The target is an HPt domain-containing protein from Geobacteraceae.

Target sequence: MDNQYRIINQCLQLLKQSEMPTIKKLRVEIQLIQMKRLLLNDALPSEVRSGSCGEEVFEGLLHQMKGICCGGYDGEALSELMERISGMLSILGSEQASPPH

Starting nanobody, numbered sequentially along the chain: QLQLVESGGGLVQAGGSLRLSCTASGSYSQMGWFRQGPGKEREFVASITRTGGFTYYADSVKGRFTISRDNAKNTLYLQMNSLKSEDTAVYYCAAIPPRPGPIRFIHWGKGTRVTVSS

Folding the sequences together gives this model.
């Protein structure tokens, strides 16, 4: 199990502790859970897992989540977080196409 | 309809540089570059979010390629340095639609060919 999976679980814990409104927590949680599902997909190319969306990208996500948890919530912070997560999801999902037979 | 027009492809010697451009005719939430080499499947190269705050690179291009954008021109760039023969491909600009919408690259340009000669 990769460090990235552990980082997502830490982000989910920080989200739970945050003072973000419940509806907005749910929006973030759903995307983090989808990210976790994509990481567990064994068909995910190794260059995505180790490179283009590797550990340093996930450490950036964790750092941002810590800031939101400790620094109080605002709409700009949420918008920036959602943009980061969307960027990560697009990379994790872009390598899912099945090759033609 | 979002339209993407690539330019900047061409022939270059190994070790050389090229800068690709892609002009978008509308709104998007993310843009990126993909490439397809001879006899290969299309692969991810680089992407950047709408604000430019987050960038992502394929491991094979990290340290050599730089993705950037110019919001005023609605234009995406890919600066390609230290080019190798394995970088030979058709390079495609791609975009993710704005919210609400899928978080998938569904808008594609026609491609611009890059050939790296030995």
């Amino acid at each position: 199990m990769d460090n990235q999976y552990r980082i997502i679980n830490q982000c989910l814990q920080l989200l739970k502790q945050s003072e973000m409104p419940t509806i907005k927590k749910l929006r973030v949680e759903i995307q983090l859970i989808q990210m976790k599902r994509l990481l567990l997909n064994d068909a995910l190319p190794s260059e995505v897992r180790s490179g283009s969306c590797g550990e340093e990208v996930f450490e950036g996500l964790l750092h941002q989540m810590k800031g939101i948890c400790c620094g109080g919530y605002d709409g700009e912070a949420l918008s920036e977080l959602m943009e980061r997560i969307s960027g990560m999801l697009s990379i994790l999902g872009s390598e899912q196409a099945s090759p033609p037979h | 309809q979002l339209q993407l027009v690539e330019s900047g492809g061409g022939l270059v010697q190994a070790g050389g540089s090229l800068r690709l451009s892609c002009t978008a005719s509308g709104s998007y939430s993310q843009m990126g570059w993909f490439r397809q080499g001879p006899g290969k499947e299309r692969e991810f190269v680089a992407s950047i979010t709408r604000t430019g705050g987050f960038t992502y690179y394929a491991d094979s291009v990290k340290g050599r390629f730089t993705i950037s954008r110019d919001n005023a021109k609605n234009t995406l760039y890919l600066q390609m340095n230290s080019l190798k023969s394995e970088d030979t491909a058709v390079y495609y600009c791609a975009a993710i639609p704005p919210r609400p919408g899928p978080i998938r690259f569904i808008h594609w340009g026609k491609g611009t060919r890059v050939t790296v000669s030995s």

All the structures and effects described here come from computation, and none has been checked by experiment.

The first design makes the change I103F in the binder's third hypervariable loop, CDR3, and computed binding stays about the same. The nanobody cannot be placed reliably on the target with either side chain, so there are no contacts to compare. The starting nanobody remains the parent sequence.

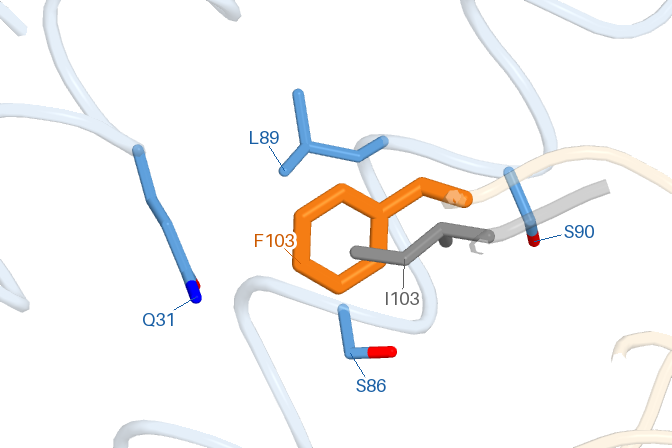
I103F beside target Q31, S86, L89 and S90, with the old side chain gray, the new one orange and the target's residues blue. Dashes in these pictures mark polar contacts in a single prediction; the text goes by what most predictions agree on, which may be fewer bonds.

Pairing Q30R in CDR1 with G101S in CDR3 gives a design that is predicted to bind worse. One change adds a positive charge and the other restricts a flexible backbone, but the binding mode is still uncertain and neither can be singled out. Both are dropped.

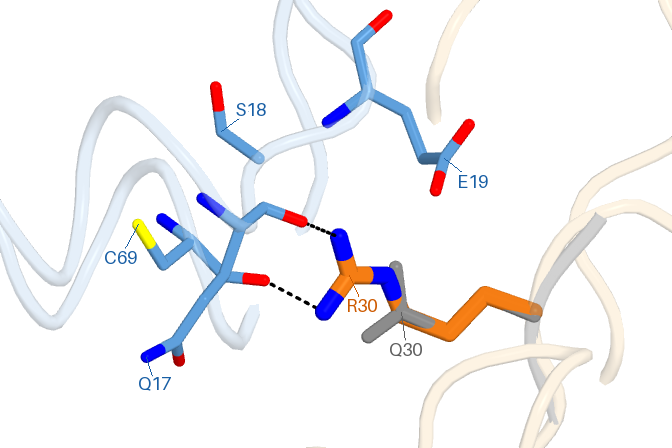
Q30R near target Q17, S18, E19 and C69, with the old binder laid onto the new pose.

With T49K in CDR2 and I96S in CDR3, predicted affinity falls. Again there is no dependable structure of the complex to explain the result, and the parent sequence stays as it is.

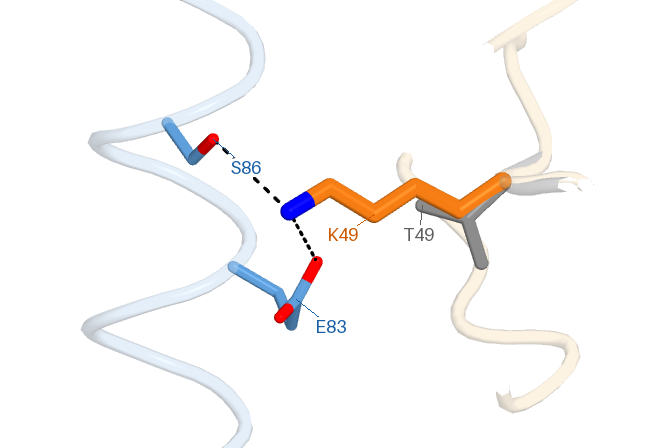
T49K near target E83 and S86, with the old binder superposed on the new pose.

Next comes P102S in CDR3, and computed binding goes up. The nanobody now adopts a defined position on the target, although its S102 makes no persistent contact there. The benefit is presumably indirect: removing the proline ring may let the loop take a shape that presents its other residues better. P102S is carried forward.

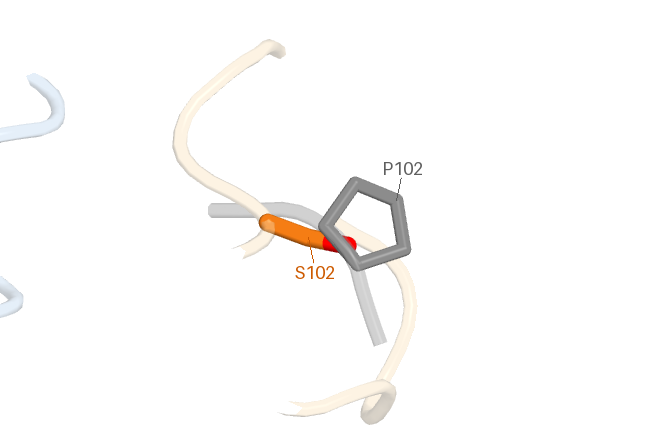
P102S, with no target residue close enough to be drawn.

On this background I103F is tried again, and it comes out ahead in the prediction. The isoleucine touches only target L89, whereas the phenylalanine spreads across target Q34, L38, L89 and S90, and binder F105 also settles against target S90. The broader hydrophobic side chain seems to cover this helical surface better, an advantage that appears only once P102S is present. F103 joins the parent sequence.

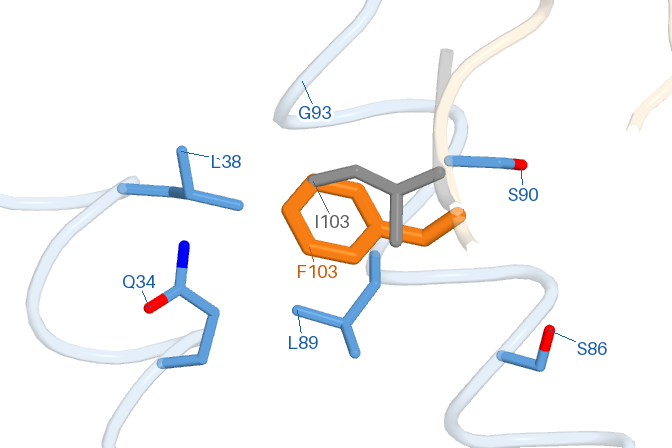
I103F among target Q34, L38, S86, L89, S90 and G93.

Combining F54W in CDR2 with F103Y has a negative predicted effect. The tryptophan keeps the phenylalanine's packing against target E83 and R84, reaches Q64, and exchanges packing on E80 for a hydrogen bond to its backbone. The tyrosine hydrogen-bonds to target Q34 but leaves S90, while binder W108 picks up target P100. The new hydrogen bonds may not repay the packing given up, though the cost cannot be assigned to either change. Neither is kept.

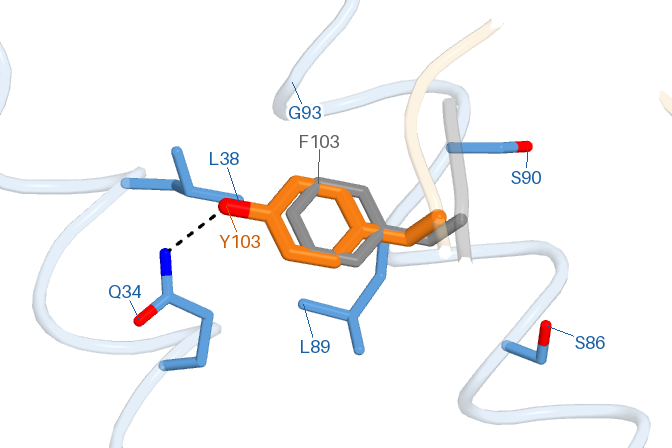
F103Y among target Q34, L38, S86, L89, S90 and G93.

F105H, further along CDR3, sends computed binding sharply down. The phenylalanine rests on target S90, and with histidine the whole complex becomes uncertain. A smaller, more polar ring apparently cannot stand in for that hydrophobic surface, so F105 stays.

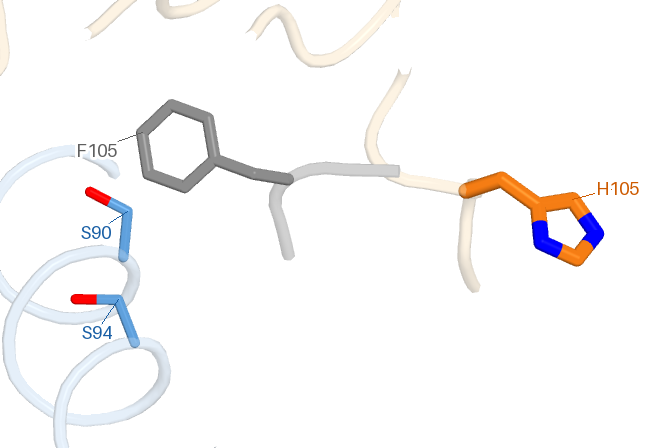
F105H near target S90 and S94, with the variant laid onto the earlier design's pose.

The design with F54A is predicted to bind far worse. Binder F54 lies across target E80, E83 and R84, charged residues whose methylene groups can nonetheless offer a ring a nonpolar bed. Cutting it back to a methyl group leaves no reliable binding mode, which suggests that the ring is an anchor. The change is discarded.

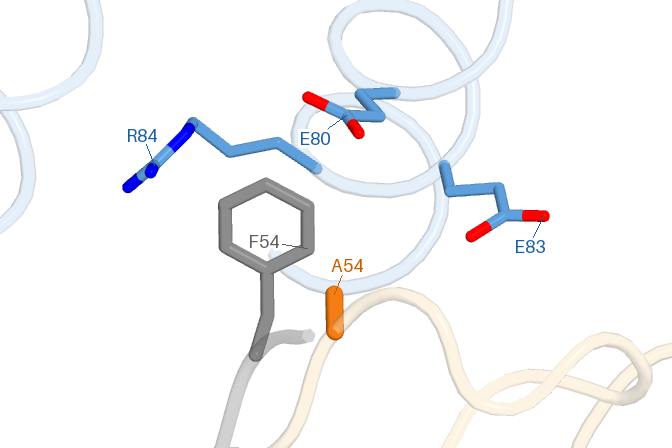
F54A facing target E80, E83 and R84.

With T51H in CDR2, predicted affinity falls. The threonine packs against target E83 and hydrogen-bonds to it through both side chain and backbone; histidine retains only the backbone bond. Binder G52 gains a backbone bond to the same glutamate, but that seems a poor replacement for a small, well-placed hydroxyl. T51 is retained.

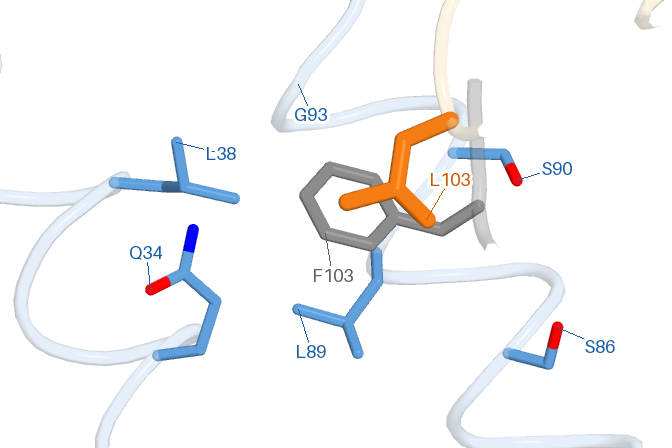
T51H next to target E83.

One position along, G52Y makes predicted affinity rise. The glycine only grazes target E83. The tyrosine lies along the target helix over E76, S79, E80 and E83, hydrogen-bonding to the backbone of E76 and, through its own backbone, to E83. Binder T51 loses its packing on that glutamate, but the newly covered surface probably outweighs this. Y52 enters the parent sequence.

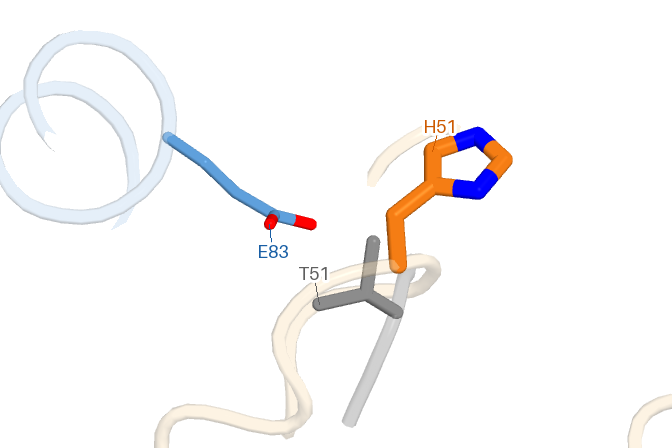
T51H next to target E83.



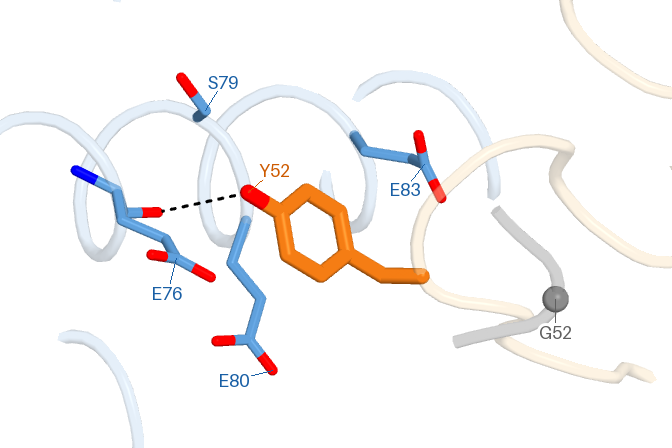
G52Y along target E76, S79, E80 and E83, with the old binder laid onto the new pose.

F54Y and I96V together have a positive predicted effect. Y54 keeps the ring against target E83 and R84, gives up E80, and hydrogen-bonds to Q64. Binder position 96 only brushes target S90 with either side chain, while the backbone of binder F103 gains a hydrogen bond to that serine. The tyrosine hydroxyl is a tempting explanation, but an indirect effect of valine on CDR3 is also possible. Both changes are carried forward.

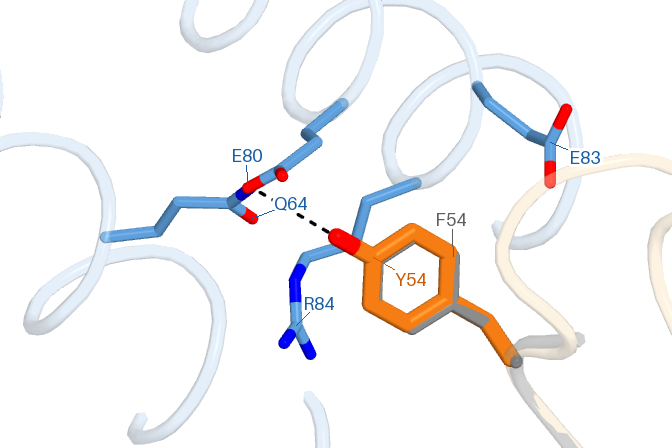
F54Y beside target Q64, E80, E83 and R84.

Q30A leaves computed binding essentially level. The glutamine hydrogen-bonds to target S90, and alanine makes no lasting contact. That bond appears to be worth little, perhaps because water satisfies both partners about as well. The parent sequence keeps Q30.

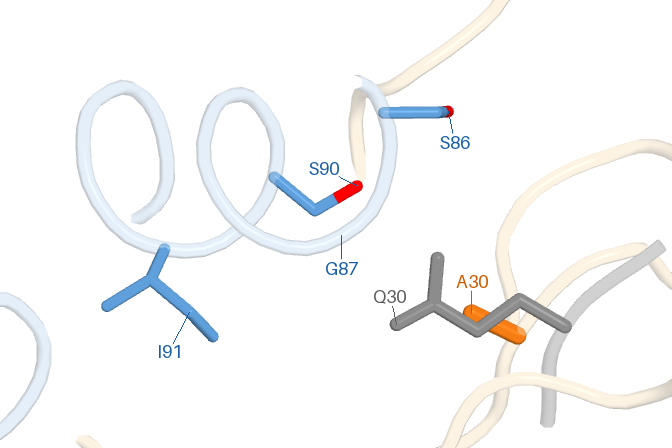
Q30A near target S86, G87, S90 and I91.

The T49I design comes out far behind in the prediction. Isoleucine still packs against target E83 but has no hydroxyl to hydrogen-bond with it, and the same glutamate loses its bond to the backbone of binder T51 and its packing with binder Y54. New contacts from Y54 to target E80 and from binder F103 to target S86 do not compensate. T49, which stays, probably helps organize CDR2 around the carboxylate.

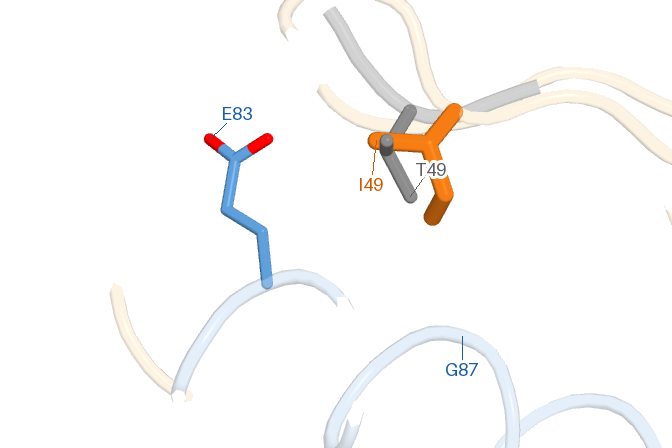
T49I beside target E83 and G87.

After R50G, computed binding goes down. Arginine and glycine each make only marginal contact with target E83, and binder G53 even gains a backbone hydrogen bond to it, so the contacts do not explain the loss. An extra glycine might make CDR2 too flexible. The change is not kept.

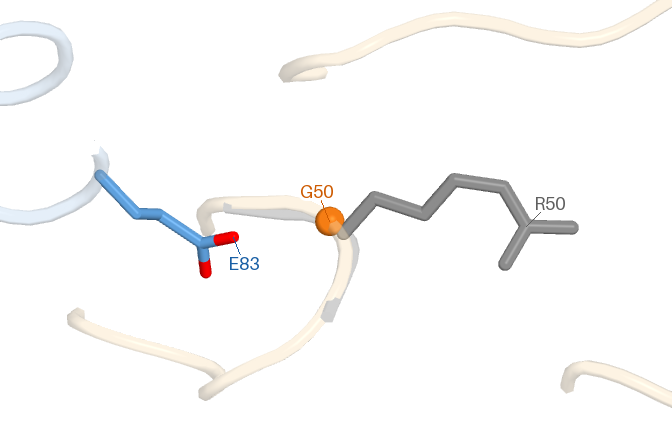
R50G near target E83.

With F105T, predicted affinity falls steeply. Threonine does not maintain the ring's contact with target S90, and binder F103 loses both its packing on target L89 and its backbone bond to S90. Elsewhere, binder K62 trades a hydrogen bond to the backbone of target G51 for a salt bridge with target E56, and binder Y54 touches target E80. Taken with the histidine result, this suggests that a large nonpolar ring at 105 braces CDR3 against the target. F105 remains.

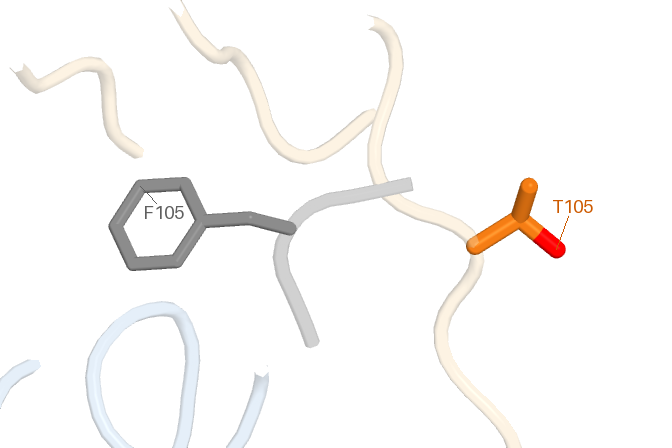
F105T, with the old binder laid onto the new pose and no target residue near enough to be drawn.

Y54F with F103I is predicted to bind about as well as the parent sequence. F54 loses the bond to target Q64 but regains packing on E80. I103 leaves target Q34 while holding on to L89 and S90, including the backbone hydrogen bond. Binder K62 forms a salt bridge with target E56, and binder F105 reaches target I91. Gains and losses may simply cancel, and the parent sequence is unchanged.

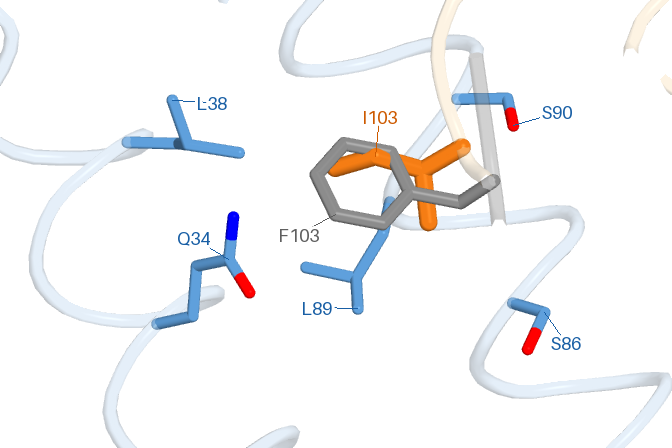
F103I among target Q34, L38, S86, L89 and S90.

For Y52R the predicted effect is negative. Arginine forms salt bridges with target E76 and E80, but lacks the tyrosine's packing on E76 and S79, and binder T51 loses its side-chain bond to target E83. Although this helix face is acidic, a ring lying along it seems to be worth more than charge pairing, which water can weaken at a surface. Y52 stays.

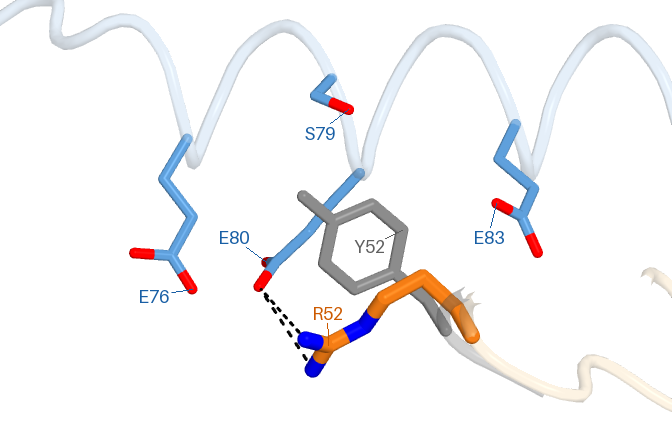
Y52R along target E76, S79, E80 and E83.

The best design overall carries G52Y, F54Y, I96V, P102S and I103F. It is predicted to bind far better than the starting nanobody, and its interface is modelled with moderate confidence.

Final sequence: QLQLVESGGGLVQAGGSLRLSCTASGSYSQMGWFRQGPGKEREFVASITRTYGYTYYADSVKGRFTISRDNAKNTLYLQMNSLKSEDTAVYYCAAVPPRPGSFRFIHWGKGTRVTVSS

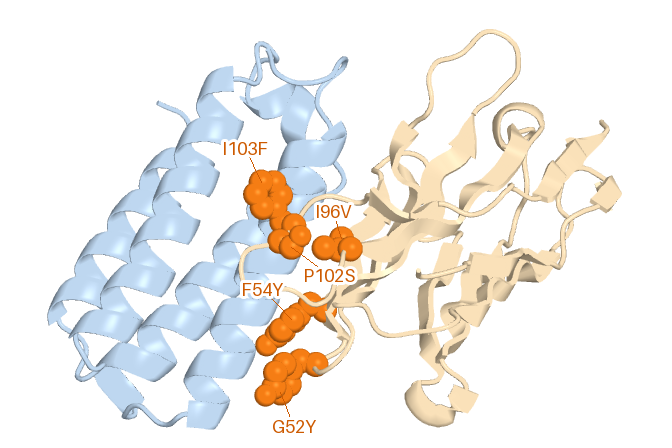
The whole final complex, with the target pale blue, the binder pale orange and the side chains that differ from the start as orange spheres.

The predictions favor a binder that meets target E83 with small hydrogen-bond donors and covers the surrounding helix with rings. In CDR2, that means threonines at 49 and 51, tyrosine at 52, and tyrosine or phenylalanine at 54. Binder Y56, over target V57, G87, M88 and I91, extends the interface along with binder F34, F44, D59 and K62, although none of these is varied.

Around target L89 and S90, the predictions favor hydrophobic side chains from CDR3: phenylalanine at 105 and at 103, with serine in place of proline at 102. Isoleucine at 103 is tolerated alongside F54 in the later background, and the hydrogen bond from binder Q30 looks dispensable.

They argue against removing the hydroxyl at binder position 49 or 51, stripping the ring from 54, and placing glycine at 50, arginine at 52, leucine at 103 or a polar side chain at 105. On this surface, an added hydrogen bond or salt bridge is no guarantee of better computed binding when it comes at the expense of close packing.